User: How does a small helical binder cover a site where greasy leucines lie among charged arginine, lysine and glutamate side chains? The target is a Bacillus SCP2 sterol-binding domain-containing protein.

Target sequence: MSIFEPFIVSFNQKSHLHSLVRHAPLQVCIDTEKGVYFLSIENEVAHAPQQLNSINEGSDTVTISTSYNSALELLYGKIKLREAQTQQLLTISGSLRATLLLEAILFLAKPDEQCA

Starting 64-residue minibinder: SMSEIVERFLEALEEYVDVKKETGDKEELERILKRLRRLLERLKEENPELAEFFKEVLESIVNQ

Predicted complex (target, then binder):
């Protein structure tokens, strides 16, 4: 089971956020001590593939290296992406645009009932 | 549309970062900041929560 499953369910139900990725497909790789997890957002739909397509020139790839527990906190919206990076809980590789877009959708589409 | 506003905002923000890093040209940086602020006002009309999120992003980058 992918760690992305709760986020995927939440994102796909929040149709008001889908326009954010309409023209900006994303690929995400989270590398943890428990495994490597992939998220793909294409055609305004999020899913968890077994691997990413490396030749998709229209997609930006954001690679995150972190612990499994930190990945869960990020995916449940307990910490923002760049905040976690500043605290040295994870490292990020990817364009500024993709990183900021990912930060927004991770925070806004978090599956928790508590919203700020 | 909201997606177009966000796309333009992120593009302008990348331009701001590039200009600040390469030249630091104050006149160009101020032009880009004015554009970013106008885009935030437009975004606020569509989605206030998202506008507040990106306003905080802008402030964090400007204060670096």
């Amino acid at each position: 089971m992918s760690i992305f499953e709760p986020f995927i369910v939440s994102f796909n139900q929040k149709s008001h956020l889908h326009s954010l990725v309409r023209h900006a497909p994303l690929q995400v790789c989270i590398d943890t001590e428990k495994g490597v997890y992939f998220l793909s957002i294409e055609n305004e739909v999020a899913h968890a593939p077994q691997q990413l397509n490396s030749i998709n020139e229209g997609s930006d790839t954001v690679t995150i290296s972190t612990s499994y527990n930190s990945a869960l906190e990020l995916l449940y919206g307990k910490i923002k992406l760049r905040e976690a990076q500043t605290q040295q809980l994870l490292t990020i590789s990817g364009s500024l645009r993709a990183t900021l877009l990912l930060e927004a959708i991770l925070f806004l589409a978090k599956p928790d009932e508590q919203c700020a | 549309s909201m997606s177009e506003i966000v796309e333009r905002f992120l593009e302008a923000l990348e331009e701001y970062v590039d200009v600040k890093k390469e030249t630091g040209d104050k006149e160009e940086l101020e032009r880009i900041l004015k554009r970013l602020r106008r885009l935030l006002e437009r975004l606020k009309e569509e989605n206030p929560e998202l506008a507040e999120f990106f306003k905080e992003v802008l402030e964090s980058i400007v204060n670096q």

Expert: It has to bury nonpolar surface without leaving charges short of water or partners. The binder's first helix lies against target Ser19, Leu20, Leu96, Arg97 and Leu100, while its third reaches Lys80, Arg82 and the stretch from Leu100 to Leu108. All structures and binding changes here are computed, with none measured. Each design is compared with the parent, the best sequence so far.

User: What does aspartate in place of Glu11 do?

Expert: Glu11, on the binder's first helix, only grazes target Arg97. Predicted affinity is higher with aspartate, and this design becomes the parent. Asp11 forms a salt bridge with Arg97, although binder Glu14 loses its hydrogen bond to that residue's backbone. The shorter side chain probably positions its charge better.

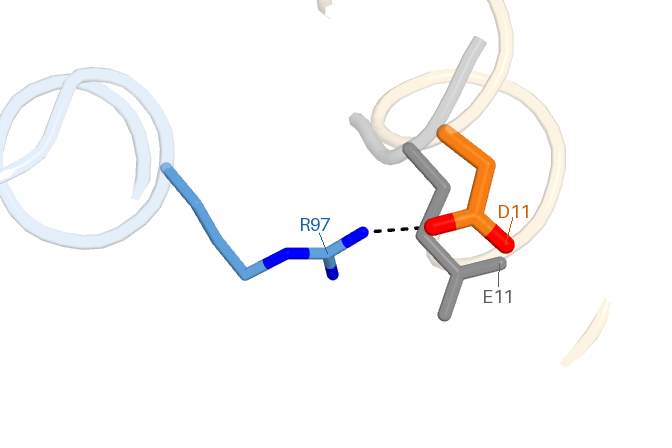
Aspartate in place of Glu11 beside target Arg97, with the old side chain gray, the new one orange and the target's residues blue. Each close-up shows one of several predicted models, with close polar atoms joined by dashes; only those that persist from model to model count as bonds in the text.

User: And serine in place of Glu7?

Expert: Glu7, a turn earlier, brushes target His23 and Arg97. The design ranks about level, so the parent stays. Ser7 makes a backbone hydrogen bond with Arg97, apparently for little net gain.

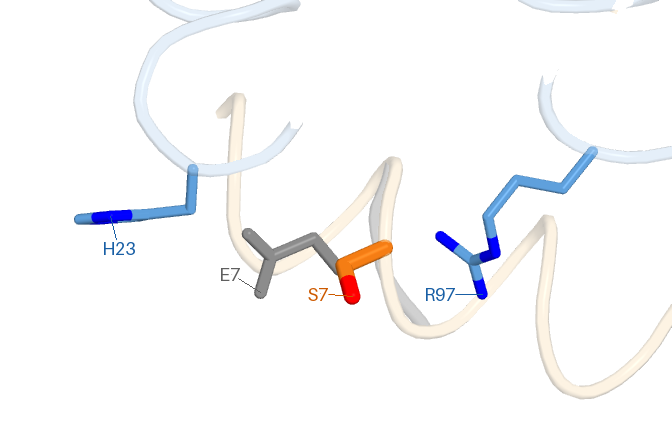
Serine in place of Glu7, near target His23 and Arg97.

User: What about arginine in place of Lys21, phenylalanine in place of Glu46 and alanine in place of Val57?

Expert: Lys21 and Glu46, on the first and second helices, have no lasting target contact; Val57, on the third, rests against target Leu100. The combination is predicted to weaken binding. Arg21 and Phe46 remain unengaged, Ala57 only skims target Arg82 and Leu100, and binder Ser60 loses its hydrogen bond to Arg82. Reduced packing at 57 is a plausible cause, though this design cannot isolate it.

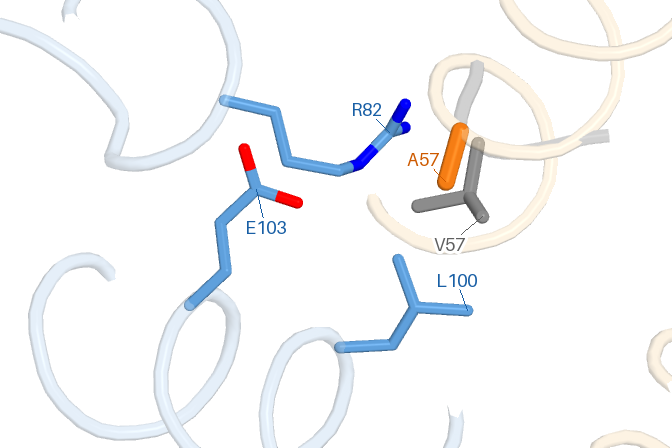
Alanine in place of Val57, with target Arg82, Leu100 and Glu103.

User: How about arginine in place of Met2, tyrosine in place of Leu10 and leucine in place of Glu14?

Expert: Along the first helix, Met2 grazes target His16 and Ser19, Leu10 nestles against Arg97 and Leu100, and Glu14 pairs with Arg97's charge. Predicted affinity is far lower. No reliable bound arrangement emerges, so the new contacts are unknown. Crowding at 10 and removal of the salt bridge could both contribute.

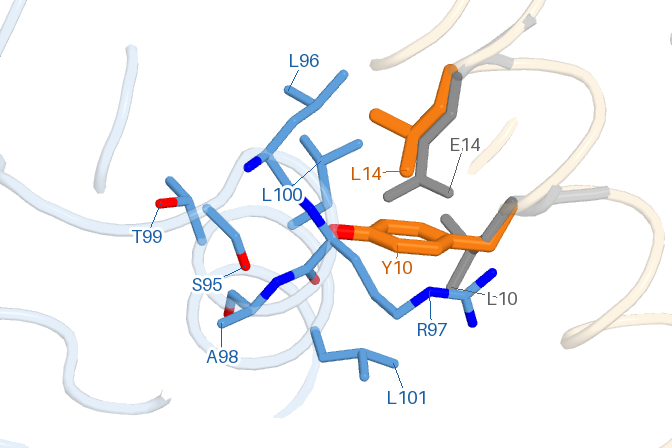
Tyrosine in place of Leu10 and leucine in place of Glu14, overlaid on the parent's pose near target Leu96, Arg97 and Leu100.

User: What does alanine in place of Val57 do alone?

Expert: Without the valine against target Leu100, the modelled interaction gets weaker. Ala57 scarcely reaches Arg82 or Leu100, suggesting that a methyl group is too small to cover this patch.

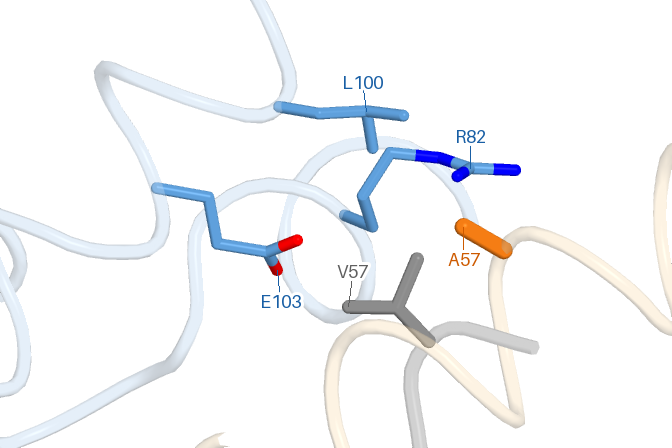
Alanine in place of Val57, beside target Arg82, Leu100 and Glu103.

User: And arginine in place of Lys21 alone?

Expert: Lys21 has no stable partner on the target. Predicted affinity is essentially unchanged, and the parent is kept. Arg21 keeps the positive charge and likewise finds no partner.

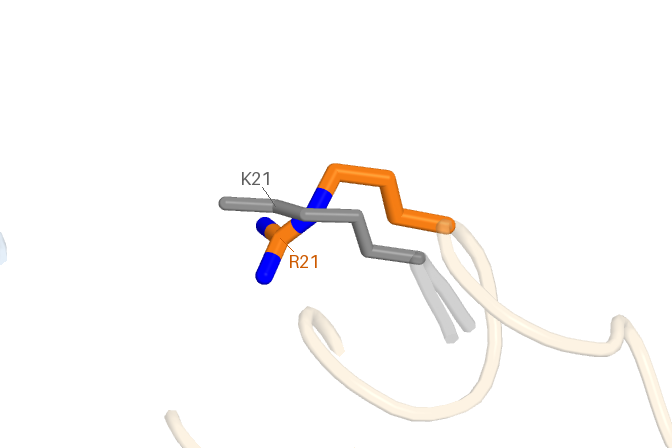
Arginine in place of Lys21, with no target residue close enough to draw.

User: What follows from serine in place of Glu7, alanine in place of Glu14 and aspartate in place of Glu56?

Expert: Glu7 lightly touches target His23 and Arg97, Glu14 forms a salt bridge with Arg97, and Glu56, on the third helix, forms one with target Lys80. This design ranks far lower and cannot be placed on the target with confidence. Since Ser7 alone is neutral, disturbing the salt bridges is the likelier cause, but their shares cannot be separated.

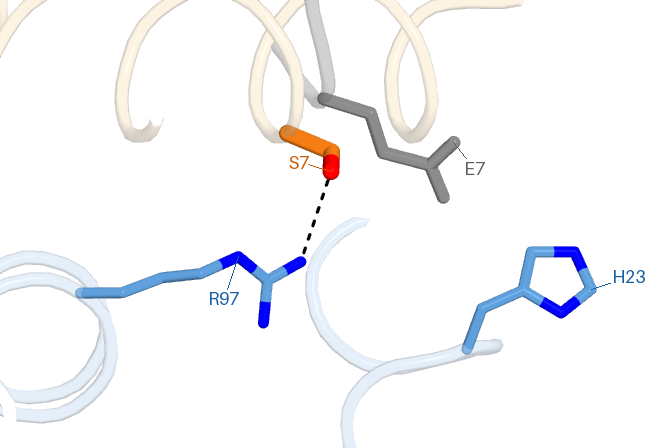
Serine in place of Glu7, shown with target His23 and Arg97.

User: What about alanine in place of Leu13?

Expert: Leu13, on the first helix, just reaches target Leu100. The alanine design is predicted to bind more weakly. Ala13 grazes Leu96 and Leu100, while binder Glu14 trades its Arg97 salt bridge for contact with Leu96 and a hydrogen bond to Arg97's backbone. Bulk at 13 may help position its neighbor.

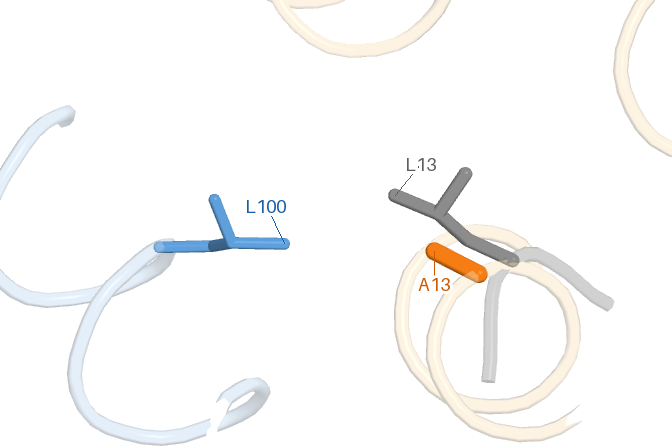
Alanine in place of Leu13, near target Leu100.

User: And tryptophan in place of Ser60?

Expert: Ser60, late in the third helix, hydrogen-bonds to target Arg82. The modelled interaction gets much weaker. Trp60 lies against Arg82 without that bond, and binder Phe53 loses contact with target Lys80. The large ring seems a poor exchange for a compact hydroxyl.

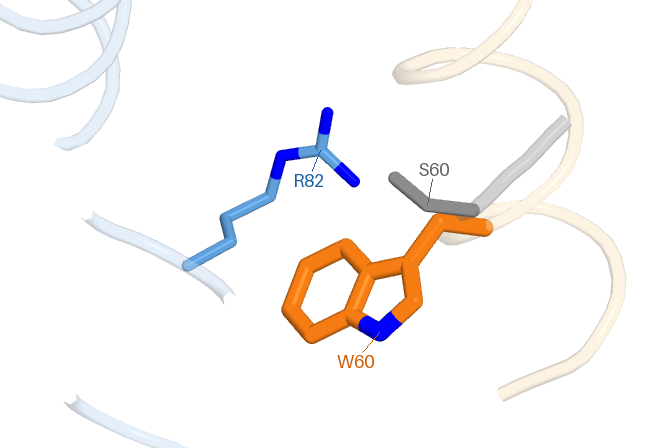
Tryptophan in place of Ser60, beside target Arg82.

User: How does tyrosine in place of Phe53 fare?

Expert: Phe53, on the third helix, sits against target Lys80, Glu103, Ala104 and Phe107. Predicted affinity is lower. Tyr53 hydrogen-bonds to Glu103 and still meets Ala104, but loses Lys80 and Phe107. Accommodating the hydroxyl may cost more packing than the bond repays.

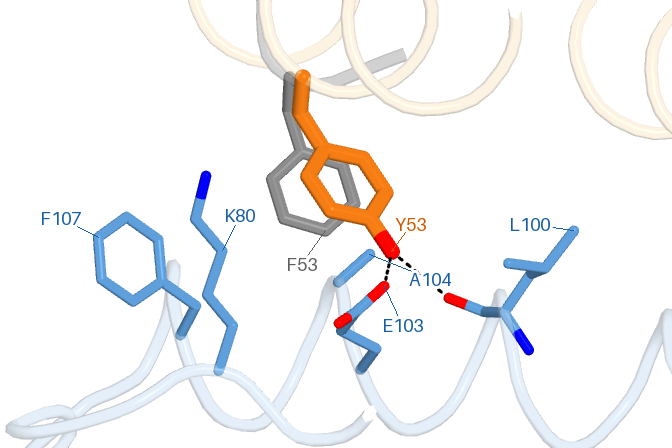
Tyrosine in place of Phe53, among target Lys80, Glu103, Ala104 and Phe107.

User: What about arginine in place of Leu50?

Expert: Leu50, a turn earlier, makes nonpolar contact with target Leu20. The substitution is predicted to weaken binding greatly. Arg50 lies against target Leu108, and the binder loses Glu14's bridge to Arg97, Glu49's contact with Leu108 and Val57's with Leu100. A charge in this greasy patch probably displaces the binder.

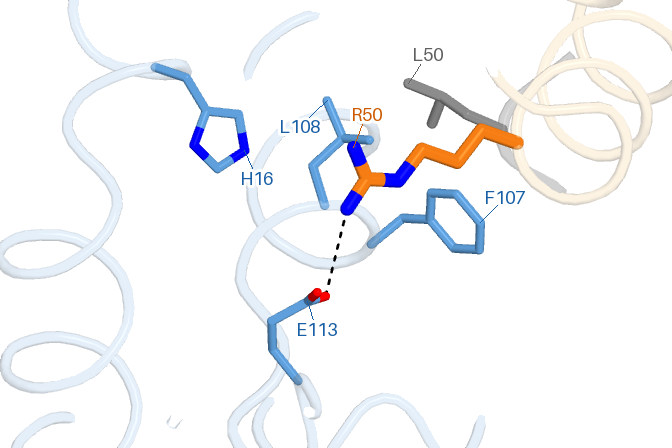
Arginine in place of Leu50 near target His16, Phe107, Leu108 and Glu113, with the old binder overlaid on the new pose.

User: What happens with tryptophan in place of Phe9, valine in place of Leu13 and histidine in place of Phe53?

Expert: Phe9, on the first helix, has no persistent target contact; Leu13 grazes target Leu100, and Phe53 meets Lys80, Glu103, Ala104 and Phe107. This design is predicted to bind more tightly and becomes the parent. His53 keeps those ring contacts and adds a hydrogen bond to Lys80, while binder Phe54 gains contact with Ala104. Trp9 stays unengaged, and Val13 brushes Leu96 and Leu100. A compact polar ring plausibly suits this partly charged patch, but no single substitution can take the credit.

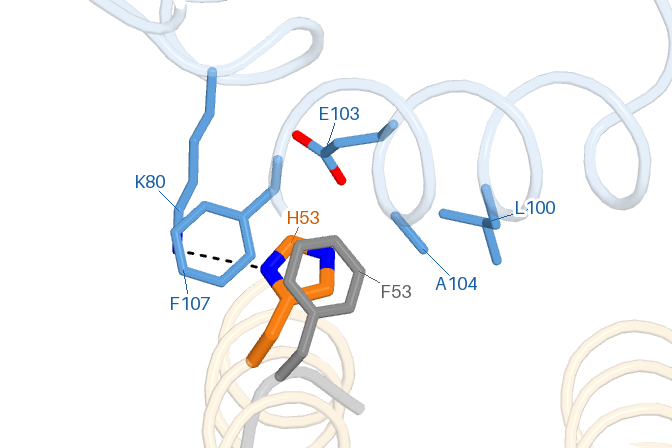
Histidine in place of Phe53, among target Lys80, Glu103, Ala104 and Phe107.

User: And aspartate in place of Glu7, alanine in place of Val13 and isoleucine in place of Glu22?

Expert: On the first helix, Glu7 skims target His23 and Arg97, Val13 skims Leu96 and Leu100, and Glu22 has no regular target partner. The design ranks lower. Asp7 gains a salt bridge and a backbone hydrogen bond with Arg97, and binder Leu10 reaches target Leu101; contacts at 13 and 22 hardly change. Binder Glu14 again trades its salt bridge for Leu96 and Arg97's backbone, which may offset the gains.

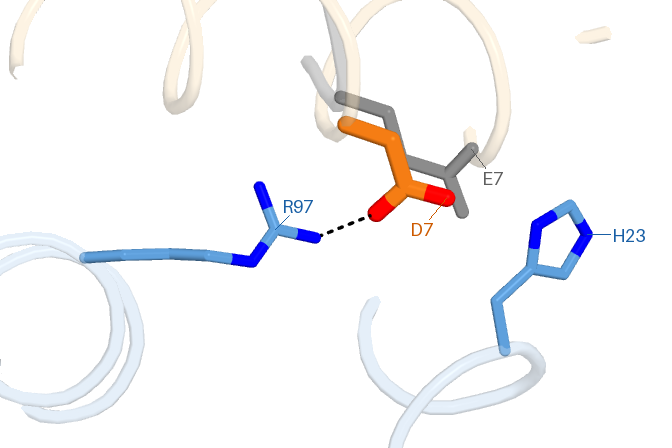
Aspartate in place of Glu7, near target His23 and Arg97.

User: What about histidine in place of Ser3, phenylalanine in place of Asn47 and tryptophan in place of Ile61?

Expert: Ser3, on the first helix, contacts target Ser19. Asn47, in a loop, grazes Leu108, and Ile61, on the third helix, grazes Arg82 and Leu100. Predicted affinity is lower. His3 meets target His23, Phe47 meets His16, Leu17 and Leu108, and Trp61 meets Leu100, but binder His53 loses Phe107. The added rings may disturb the central fit, though the contacts leave the cause unclear.

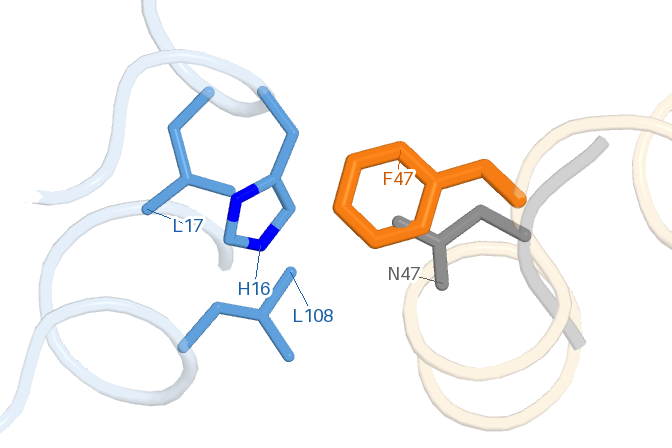
Phenylalanine in place of Asn47, with target His16, Leu17 and Leu108.

User: What does alanine in place of Val13 do alone?

Expert: Val13 lightly touches target Leu96 and Leu100. With alanine, the modelled interaction gets weaker. Ala13 holds no steady contact, and binder Glu14 again picks up Leu96 and Arg97's backbone, this time keeping its salt bridge. Lost bulk therefore seems a better general explanation for alanine's cost than a broken bridge.

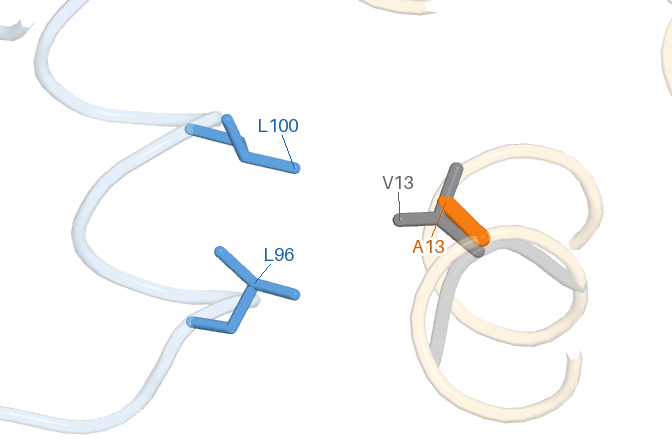
Alanine in place of Val13, near target Leu96 and Leu100.

User: And lysine in place of Leu10?

Expert: Leu10 is tucked against target Arg97 and Leu100. The lysine design is predicted to bind far more weakly, with no dependable placement. A positive charge would probably be costly to bury beside leucine and repelled by arginine.

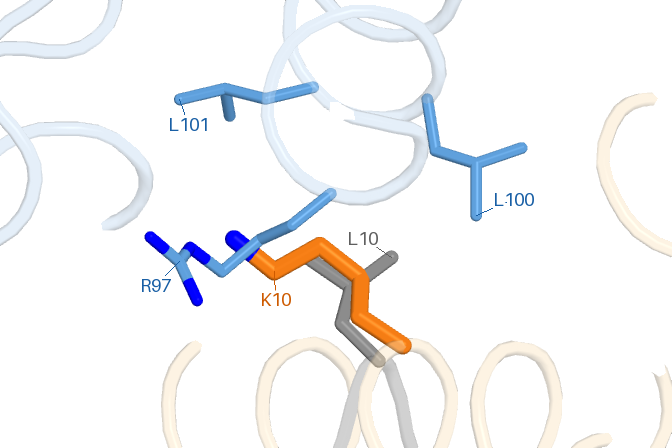
Lysine in place of Leu10, with target Arg97, Leu100 and Leu101.

User: How about aspartate in place of Glu7, glutamate in place of Leu50 and tyrosine in place of Ser60?

Expert: Glu7 brushes target His23 and Arg97, Leu50 lies against Leu20 and Leu108, and Ser60 hydrogen-bonds to Arg82. The combination ranks far lower, and its bound position is uncertain. Charge at 50 and bulk at 60 echo earlier costly substitutions, although neither is isolated here.

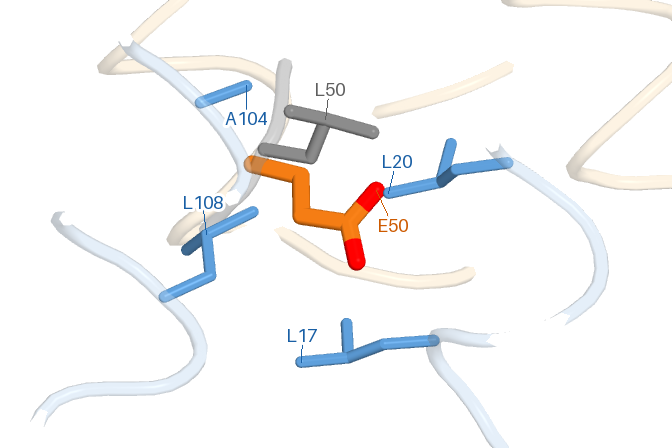
Glutamate in place of Leu50, among target Leu17, Leu20, Ala104 and Leu108.

User: What about leucine in place of Ile61?

Expert: Ile61 has only glancing contact with target Arg82 and Leu100. Predicted affinity holds about steady, so the parent stays. Leu61 grazes Arg82, and binder His53 loses target Phe107, suggesting that this contact alone is not decisive.

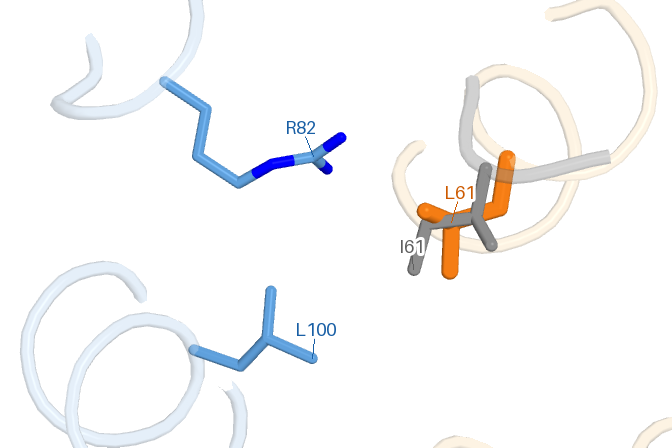
Leucine in place of Ile61, near target Arg82 and Leu100.

User: Which design is best overall?

Expert: It carries aspartate in place of Glu11, tryptophan in place of Phe9, valine in place of Leu13 and histidine in place of Phe53. Its predicted affinity is far higher than the starting design's, and its interface is modelled with confidence.

Final sequence: SMSEIVERWLDAVEEYVDVKKETGDKEELERILKRLRRLLERLKEENPELAEHFKEVLESIVNQ

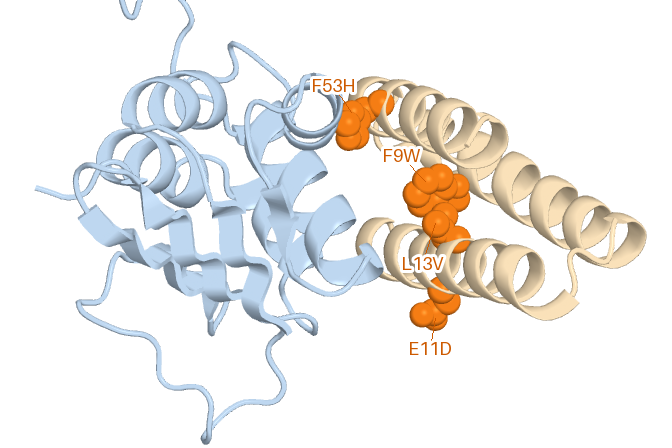
The final complex, with the target pale blue, the binder pale orange and side chains that differ from the start as orange spheres.

User: What does this target want from a binder?

Expert: The predictions favor nonpolar anchors bordered by well-placed polar groups. Binder Leu10 covers target Arg97 and Leu100, and binder Leu50 covers Leu20 and Leu108. Around them, binder Asp11 and Glu14 pair with target Arg97, Glu56 pairs with Lys80, and the small Ser60 hydrogen-bonds to Arg82. At binder position 53, they favor a ring spanning target Lys80 to Phe107, with histidine in the best combination. Valine is preferred to alanine at 13 and 57, even though neither is a main contact in the final complex.

The predictions argue against charge at 10 or 50, a large ring at 60, tyrosine at 53, and assuming that extra contacts make a better fit.